Reading an antibody interface on a Knr4/Smi1-like protein

How does an antibody hold a surface where charge and grease sit side by side? Our target, a Knr4/Smi1-like domain-containing protein from Bacillota, offers helices rich in glutamate next to loops bearing leucine, proline and threonine. Covering the nonpolar parts risks stripping water from nearby carboxylates and backbone groups, which then need new partners.

The structures and outcomes here are all computed: a prediction, not an assay, decides each verdict.

Here is the target: MNLNAFGKATEESIEELEEFLGFLLPEDYKKFLSEYNGGTSKVRYSKFFVKELNQEIPLDVLYGIGVKKTFDLSECYEEFEEDMLPTSLIIGDDPSSGLIVLITDTENHGVYYWDHSFYFPQSSEEENTYKIADSFKDFINGLKNP

And here is the starting antibody Fv: VH: QVQLQESGPGLVKPSETLSLTCTVSGFSVTAFNAHWVRQAPGKGLEWLGVINYEGNTKYNTPFTSRLTISVDTSKNQFSLKLSSVTAADTAVYYCARLYFRYFDHWGQGTLVTVSS VL: EIVLTQSPDFQSVTPKEKVTITCRASQSVRSSLHWYQQKPDQSPKLLIKHASRLESGIPSRFSGSGSGTDFTLTINSLEAEDAATYYCQQGYRLPYTFGQGTKLEIK

Here is the predicted structure of the unmutated complex.
Amino acid sequence: MNLNAFGKATEESIEELEEFLGFLLPEDYKKFLSEYNGGTSKVRYSKFFVKELNQEIPLDVLYGIGVKKTFDLSECYEEFEEDMLPTSLIIGDDPSSGLIVLITDTENHGVYYWDHSFYFPQSSEEENTYKIADSFKDFINGLKNP
Amino acid sequence: QVQLQESGPGLVKPSETLSLTCTVSGFSVTAFNAHWVRQAPGKGLEWLGVINYEGNTKYNTPFTSRLTISVDTSKNQFSLKLSSVTAADTAVYYCARLYFRYFDHWGQGTLVTVSS
Amino acid sequence: EIVLTQSPDFQSVTPKEKVTITCRASQSVRSSLHWYQQKPDQSPKLLIKHASRLESGIPSRFSGSGSGTDFTLTINSLEAEDAATYYCQQGYRLPYTFGQGTKLEIK
Repeated sequence: MNLNAFGKATEESIEELEEFLGFLLPEDYKKFLSEYNGGTSKVRYSKFFVKELNQEIPLDVLYGIGVKKTFDLSECYEEFEEDMLPTSLIIGDDPSSGLIVLITDTENHGVYYWDHSFYFPQSSEEENTYKIADSFKDFINGLKNP
Repeated sequence: QVQLQESGPGLVKPSETLSLTCTVSGFSVTAFNAHWVRQAPGKGLEWLGVINYEGNTKYNTPFTSRLTISVDTSKNQFSLKLSSVTAADTAVYYCARLYFRYFDHWGQGTLVTVSS
Repeated sequence: EIVLTQSPDFQSVTPKEKVTITCRASQSVRSSLHWYQQKPDQSPKLLIKHASRLESGIPSRFSGSGSGTDFTLTINSLEAEDAATYYCQQGYRLPYTFGQGTKLEIK
């Protein structure tokens, strides 16, 4: 993992996060939280590809539990909840305004890139949101490291 | 035409295991989170737990030691087992589909009576 | 867990009247508050989702309002088929919880 990890999240804190969110998280993502609990980018970014934009996007931060407010999963969830699809969790960002979103709904589950630069949130996340992986593990394994 | 239908024995003896099946038609069991909710006679609704698309479960705290929810994709079914039952477990049991944060489809419910 | 308290528990009503049912949450559930109708020997039926959105196929005499902790279900011009028990449900945090129910009967 090309990130400076925040440290390990406890099983209890992950369960409390699920209770707070009102939905279950995928097992591979919970394992990541238990092992790394998110992290900040090192000097050089890992990158992921967004097919619809035909662009490689740098990964800046993966968010965690009980960390700085700007990188905290629960704090970010509360900030954006009303602007997002139900059962979505913002799990990280790029260096600008793009957001990495984990969707946990069984029909649409996966990791998505939300191009949050549009001025009209009512135009929906569905129009500005692009699937980048079928699972968190696939997202991590698909990163192009420096 | 999504349909959910609960089935199982209507009578269970105390200390035994209550076992129910939710048969799904018109939709794949792998395409939604299934929830179990029960309602004691003349009482309100009580959420029991959920199973997600990975087969992972979360149970309401009072039931964590006794409740098992599972899925059988080959039969397109969910199952509920509640061990060590007492008269307090007498209820109508529902399986329900969660769409986002609300239940948009409910089974017809099945009454389970716990009695000697 | 989040406790939902409905008021009233029971109401006997005359057709054509306006009926108001309240649901109060012990802590904020934002807009994740949903309303169900349950008739005798039937499963619950979704009426209102996200506090104020009418479910498809539900008559327009039903409406919902509120956010945070205080929510209201309104039936404008009650009809005989509206005799039922009504439940609110929060989907904000696990465990999901329901109000105790409000039973409406026709005079």

Numbering runs sequentially along each chain, and binder residues are marked heavy or light. At the start, heavy CDR-H2 lies against target L24, P26 and E27, CDR-H3 reaches target Y77 and P86, and light CDR-L3 meets target E19, F20 and G22. Each variant is made from the running best and compared with it.

Variant 1. We begin with heavy Y53→F, in CDR-H2. Predicted binding outlook: likely negative. The tyrosine rests against target T106 and H109, while the phenylalanine variant has no reliable placement. Only the hydroxyl is gone, which suggests that a polar tip suits these polar neighbours. We keep the starting design.

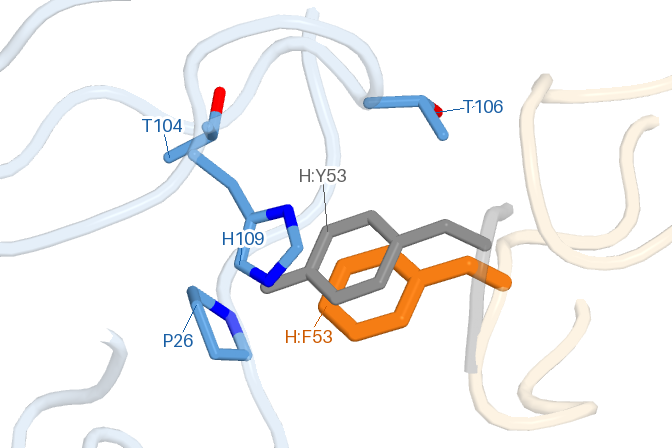
Heavy Y53→F beside target P26, T104, T106 and H109, with the old side chain gray, the new one orange and target residues blue. Dashes in these pictures mark polar contacts in a single prediction; the discussion ignores those that don't recur across predictions.

Variant 2. The light R93→D variant shows reduced predicted binding. This CDR-L3 arginine leans on target F20, and with aspartate the binding geometry becomes uncertain. A plausible reason is repulsion, since we are putting a negative charge near target E18 and E19. The arginine stays.

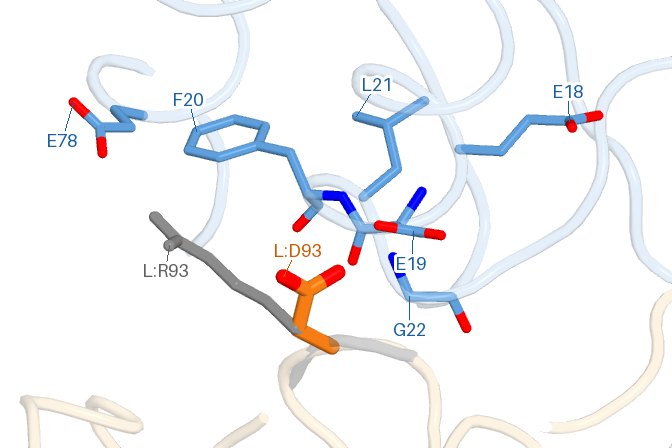
Light R93→D, laid onto the earlier design's pose, near target E18, E19, F20 and E78.

Variant 3. The thing to know about heavy E54→S is that it weakens the modelled interaction. In CDR-H2, the glutamate lies against target P26 and hydrogen-bonds to the backbone of target E27. Serine may be too short to do the same, though we have no dependable structure to check. The glutamate stays.

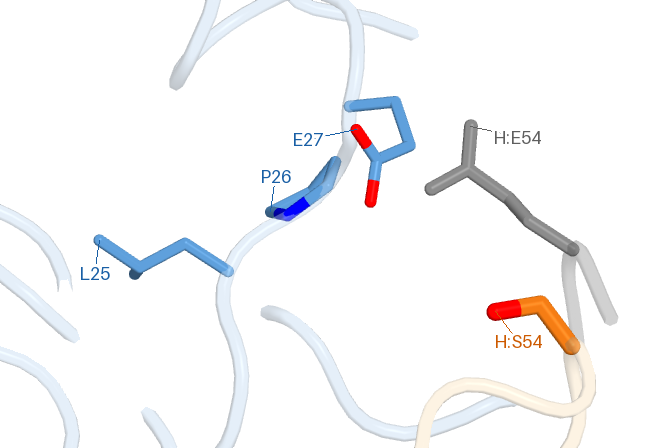
Heavy E54→S next to target L25, P26 and E27.

Variant 4. Now take heavy A31→S, N33→Q and N56→K together. Predicted binding outlook: likely positive. In CDR-H1, heavy N33 only grazes target T106, whereas the longer glutamine meets target F23 and hydrogen-bonds to the backbone of target L24. Heavy position 31 loses its backbone hydrogen bond to target T106, and heavy position 56 trades a hydrogen bond with target E27 for packing. The binder shifts, bringing heavy Y99 onto target P86, while heavy R101 loses its hydrogen bonds and light R30 its salt bridge to target E81. Glutamine's reach is a tempting explanation, but no replacement is isolated. All three enter the running best.

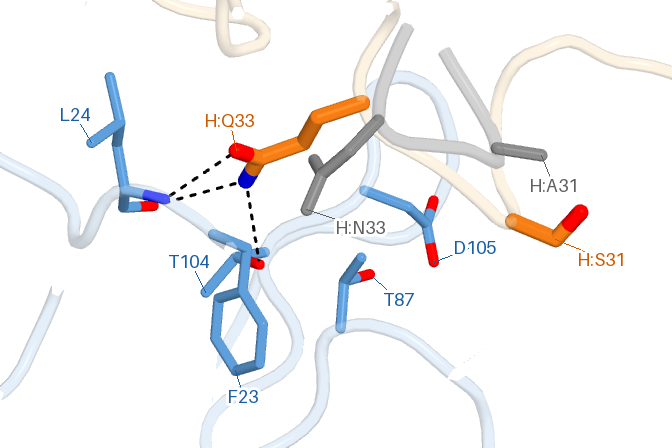
Heavy N33→Q and A31→S, with the old binder laid onto the new pose, among target F23, L24, T87, T104 and D105.

Variant 5. The variant with heavy Q33→N, Y53→F and E54→D plus light R93→K shows sharply reduced predicted binding. Each looks conservative, yet each trims a side chain in use: heavy Q33 at target F23 and L24, heavy Y53 and E54 around target P26, and light R93 at target E19. No trustworthy complex emerges, so lost reach is only an inference. We discard the set.

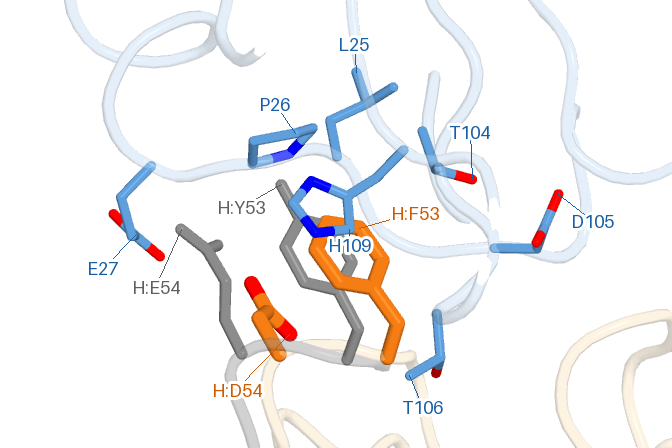
Heavy Y53→F and E54→D beside target P26, E27, T104, T106 and H109.

Variant 6. Combining heavy Q33→N, Y53→F and K56→N with light Y96→P is expected to weaken the interaction. The old heavy residues touch target F23, P26 and E27, respectively, while light Y96 just brushes target L21 and G22. The new arrangement is unresolved. Heavy Y53→F, unfavorable alone earlier, may contribute, and the running best stands.

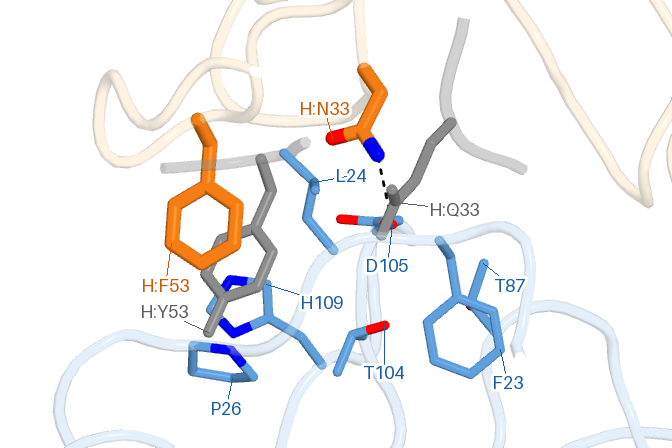
Heavy Y53→F and Q33→N near target F23, L24, P26, T104 and H109.

Variant 7. Next comes light L94→H, in CDR-L3. Predicted binding outlook: strongly negative. The leucine nestles against target E19 and G22, and its backbone hydrogen-bonds to that of target E19. With histidine, the binder cannot be placed reliably. Perhaps the rigid, polar ring fits poorly and disturbs the backbone pairing. We keep leucine.

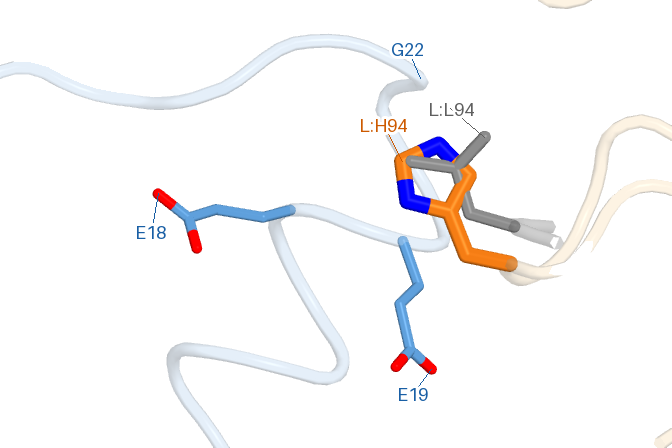
Light L94→H beside target E18, E19 and G22.

Variant 8. The variant carrying heavy S28→D with light Y92→T and R93→K shows much poorer computed binding. Beforehand, heavy S28 skims target E107, light Y92 covers target F20, and light R93 contacts target E19. The new contacts are unknown, but an acid approaching an acid could cost something, as could losing an aromatic ring. None is retained.

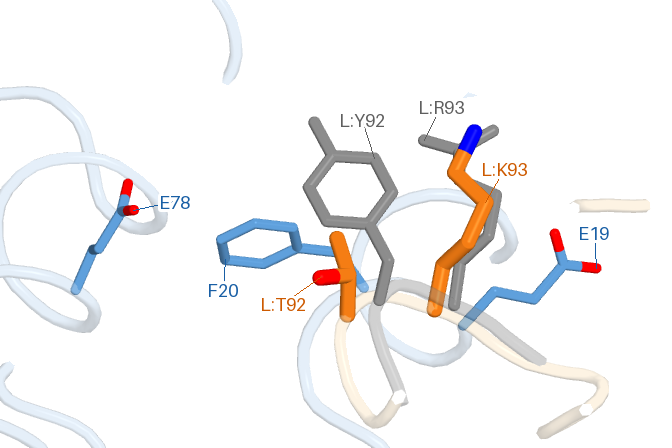
Light R93→K and Y92→T near target E19, F20 and E78.

Variant 9. The thing to know about heavy T30→D and Y53→F with light Y96→N is that they weaken the predicted interaction. Heavy T30 and Y53 both lie against target T106, while light Y96 has only glancing contact. Without a credible new structure we cannot divide the blame, although the missing heavy Y53 hydroxyl is again a suspect. The running best is unchanged.

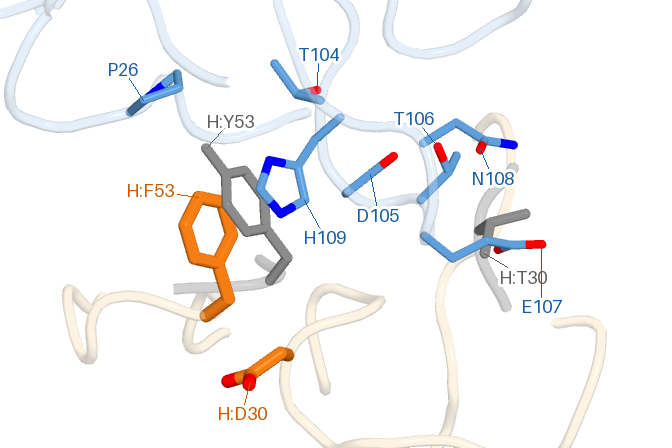
Heavy Y53→F and T30→D beside target P26 and the target stretch from T104 to H109.

Variant 10. Consider heavy Y53→W and F100→Y with light H50→F and Y92→R. Predicted binding outlook: likely negative. In CDR-H3, heavy F100 sits against target E81, M84, L85 and P86, and heavy Y53 is already closely surrounded, so larger rings may crowd these sites. Light H50, near target E82, also loses its polarity, and light Y92 its ring at target F20. The geometry is too uncertain to separate these ideas, and we keep none of the replacements.

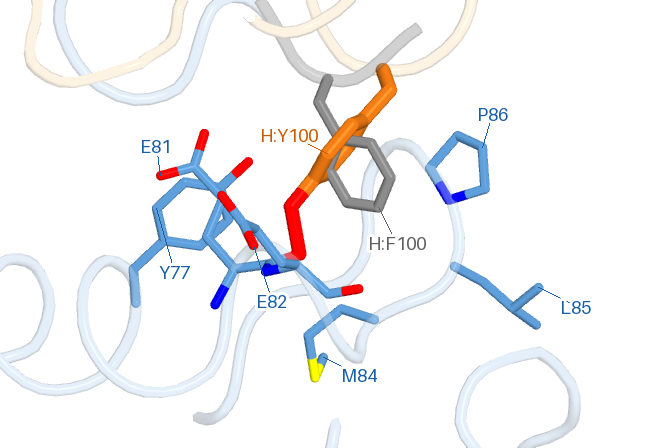
Heavy F100→Y among target Y77, E81, E82, M84, L85 and P86.

Variant 11. With heavy T57→L and L98→N plus light Y92→E and L94→H, the variant shows greatly reduced predicted binding. Heavy L98 and light L94 both contact target G22, light Y92 meets target F20, and heavy T57 hardly reaches target L24. No clear pose replaces that arrangement. Light L94→H could account for the drop, given its result alone, so we learn little about the others. All are dropped.

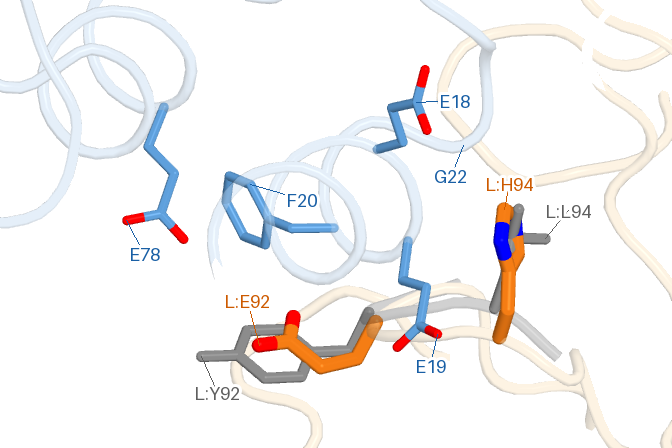
Light L94→H and Y92→E, laid onto the earlier design's pose, near target E19, F20, G22 and E78.

Variant 12. Heavy S31→A and Q33→N with light R93→K and Y96→L greatly weaken the modelled interaction. Heavy S31 and light Y96 make only faint contact, so suspicion falls more naturally on shortening heavy Q33 at the target L24 backbone, or light R93 at target E19. With the new complex undetermined, that remains a guess. The running best holds.

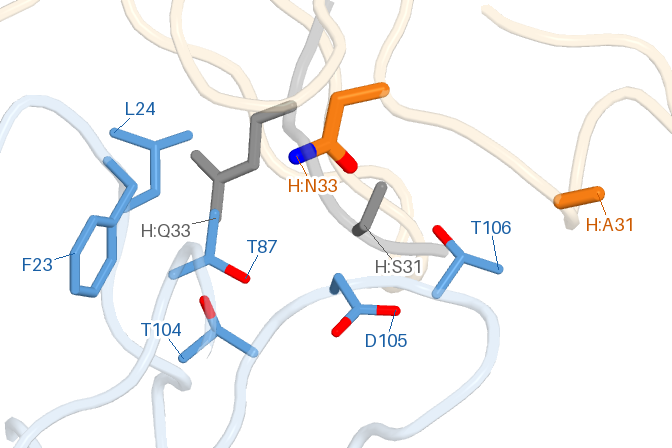
Heavy Q33→N and S31→A beside target F23, L24, T87, D105 and T106.

Variant 13. Here is light Y96→P by itself. Predicted binding outlook: likely positive. The tyrosine only brushes target L21 and G22, and proline makes no lasting contact. Elsewhere, heavy Q33 gains packing against target L24 and D105 and a hydrogen bond to the latter, while heavy Y53 leaves target T104 and T106, and heavy F100 leaves target E81. Local contacts do not explain the gain; proline may reshape CDR-L3. We carry it forward, noting that its companions in variant 6 apparently masked its value.

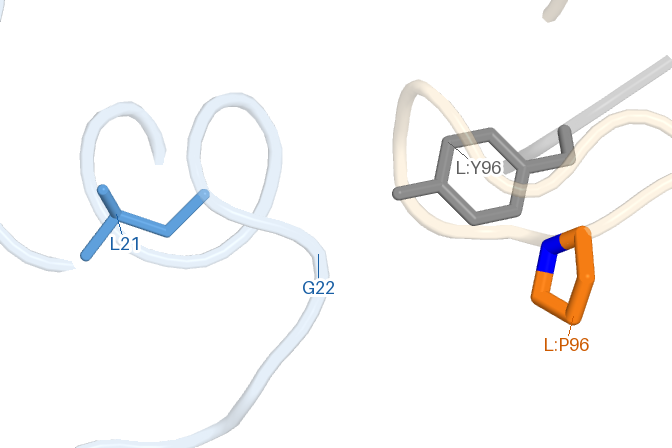
Light Y96→P near target L21 and G22.

Variant 14. The heavy F100→S variant shows improved predicted binding. Phenylalanine rests on target P86, whereas serine lies against target E81 and hydrogen-bonds to it. The binder shifts: heavy S31 takes over from heavy Q33 at target D105, and heavy Q33 reaches target T87. A small hydrogen-bond donor seems to suit this acidic helix better than a bulky ring. Serine joins the running best.

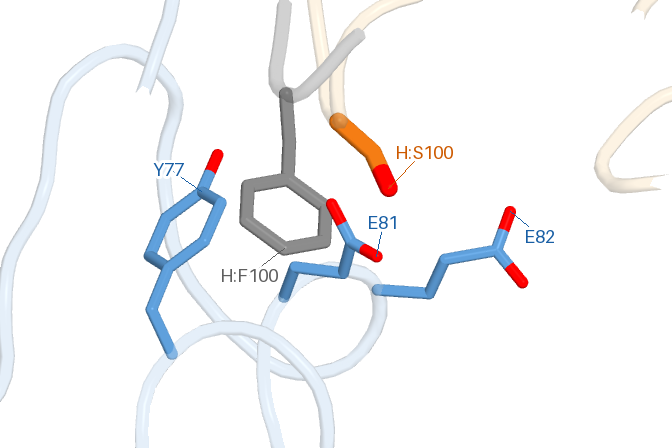
Heavy F100→S, with the old binder laid onto the new pose, beside target Y77, E81 and E82.

Variant 15. The thing to know about heavy N52→Y with light R30→Y, K49→N and G91→N is that they severely weaken the computed interaction. Light R30 forms a salt bridge with target E78, as does framework residue light K49 with target E82, and both charges disappear. Bulk also grows at heavy N52, against target L24, and at light G91, near target F20. Lost attraction or crowding could be responsible, but no reliable structure tells us which. We set these aside.

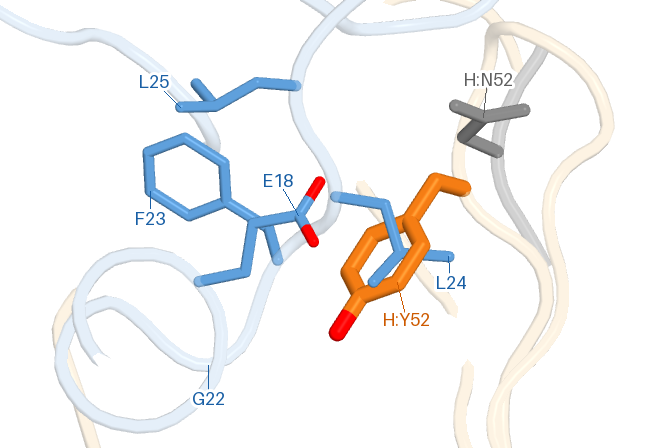
Heavy N52→Y, laid onto the earlier design's pose, near target G22, F23, L24 and L25.

Variant 16. Take heavy V29→A and K56→N with light S52→N and P96→F. Predicted binding outlook: likely positive. Heavy N56 restores a hydrogen bond to target E27, where lysine only packs, and light F96 reaches target G22, which proline does not. Heavy A29 eases away from target E107, and light position 52 still has no steady contact. Elsewhere, heavy Y99 gains target L85 and light Y92 loses target F20. The new hydrogen bond and packing may outweigh the losses, but credit belongs to the set, and all four go forward.

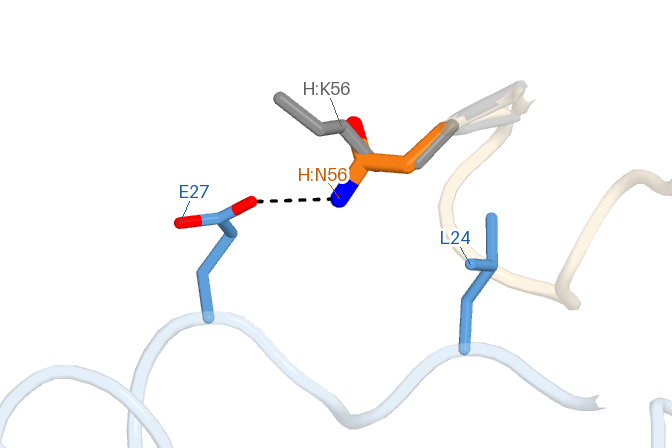
Heavy K56→N beside target L24 and E27.

Variant 17. The variant with heavy Q33→G, Y53→F, E54→D and S100→F shows far weaker predicted binding. Glycine forfeits the glutamine's packing and its hydrogen bonds to target L24 and T104. Heavy F53 lets go of target D105 and T106, although heavy D54 keeps the bond to the target E27 backbone. Heavy F100 exchanges hydrogen bonds with target E81 and E82 for packing against target P86 and T106. The binder shifts, and heavy H35 loses its bond to target G22. The lost polar network probably matters, and we keep the running best.

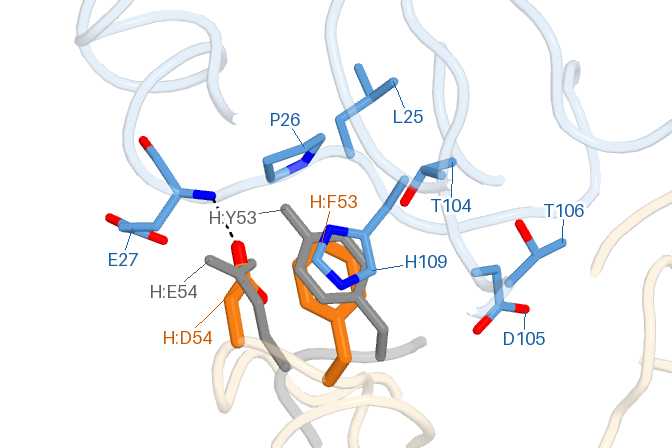
Heavy Y53→F and E54→D among target P26, E27, T104, D105, T106 and H109.

The overall best is variant 16, predicted to bind far better than the start. It carries heavy V29→A, A31→S, N33→Q and F100→S, with light S52→N and Y96→F.

Here is its sequence: VH: QVQLQESGPGLVKPSETLSLTCTVSGFSATSFQAHWVRQAPGKGLEWLGVINYEGNTKYNTPFTSRLTISVDTSKNQFSLKLSSVTAADTAVYYCARLYSRYFDHWGQGTLVTVSS VL: EIVLTQSPDFQSVTPKEKVTITCRASQSVRSSLHWYQQKPDQSPKLLIKHANRLESGIPSRFSGSGSGTDFTLTINSLEAEDAATYYCQQGYRLPFTFGQGTKLEIK

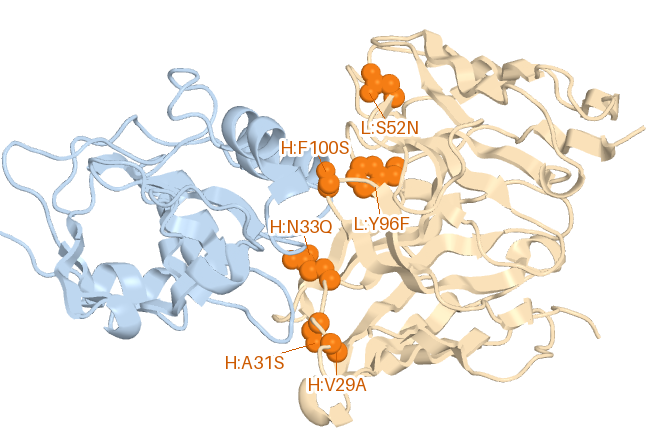
The whole final complex, with the target pale blue, the binder pale orange and side chains that differ from the start as orange spheres.

So what does this target want? Along its loops, the predictions favor side chains that combine packing with polarity: glutamine at heavy 33 reaching target L24 and T104, tyrosine at heavy 53 against target P26 and H109, and glutamate at heavy 54 with asparagine at heavy 56 meeting target E27. Around target G22, they favor nonpolar cover from light L94, joined in the final model by heavy L98 and light F96, although light 96 also accepts proline.

Along the acidic helices, the predictions favor donors and positive charge. Heavy S100 bonds to target E81 and E82, beside heavy Y99, which covers target M84 through P86. Heavy K58 and light R93 pair with target E19, heavy R101 and light R30 with target E78, and light K49 and R53 with target E82.

The clearest things to avoid, each predicted from a single replacement, are phenylalanine at heavy 53, serine at heavy 54, aspartate at light 93 and histidine at light 94. Shortening heavy Q33 and removing the light chain's salt bridges also look unfavorable, though that evidence comes from replacements made together.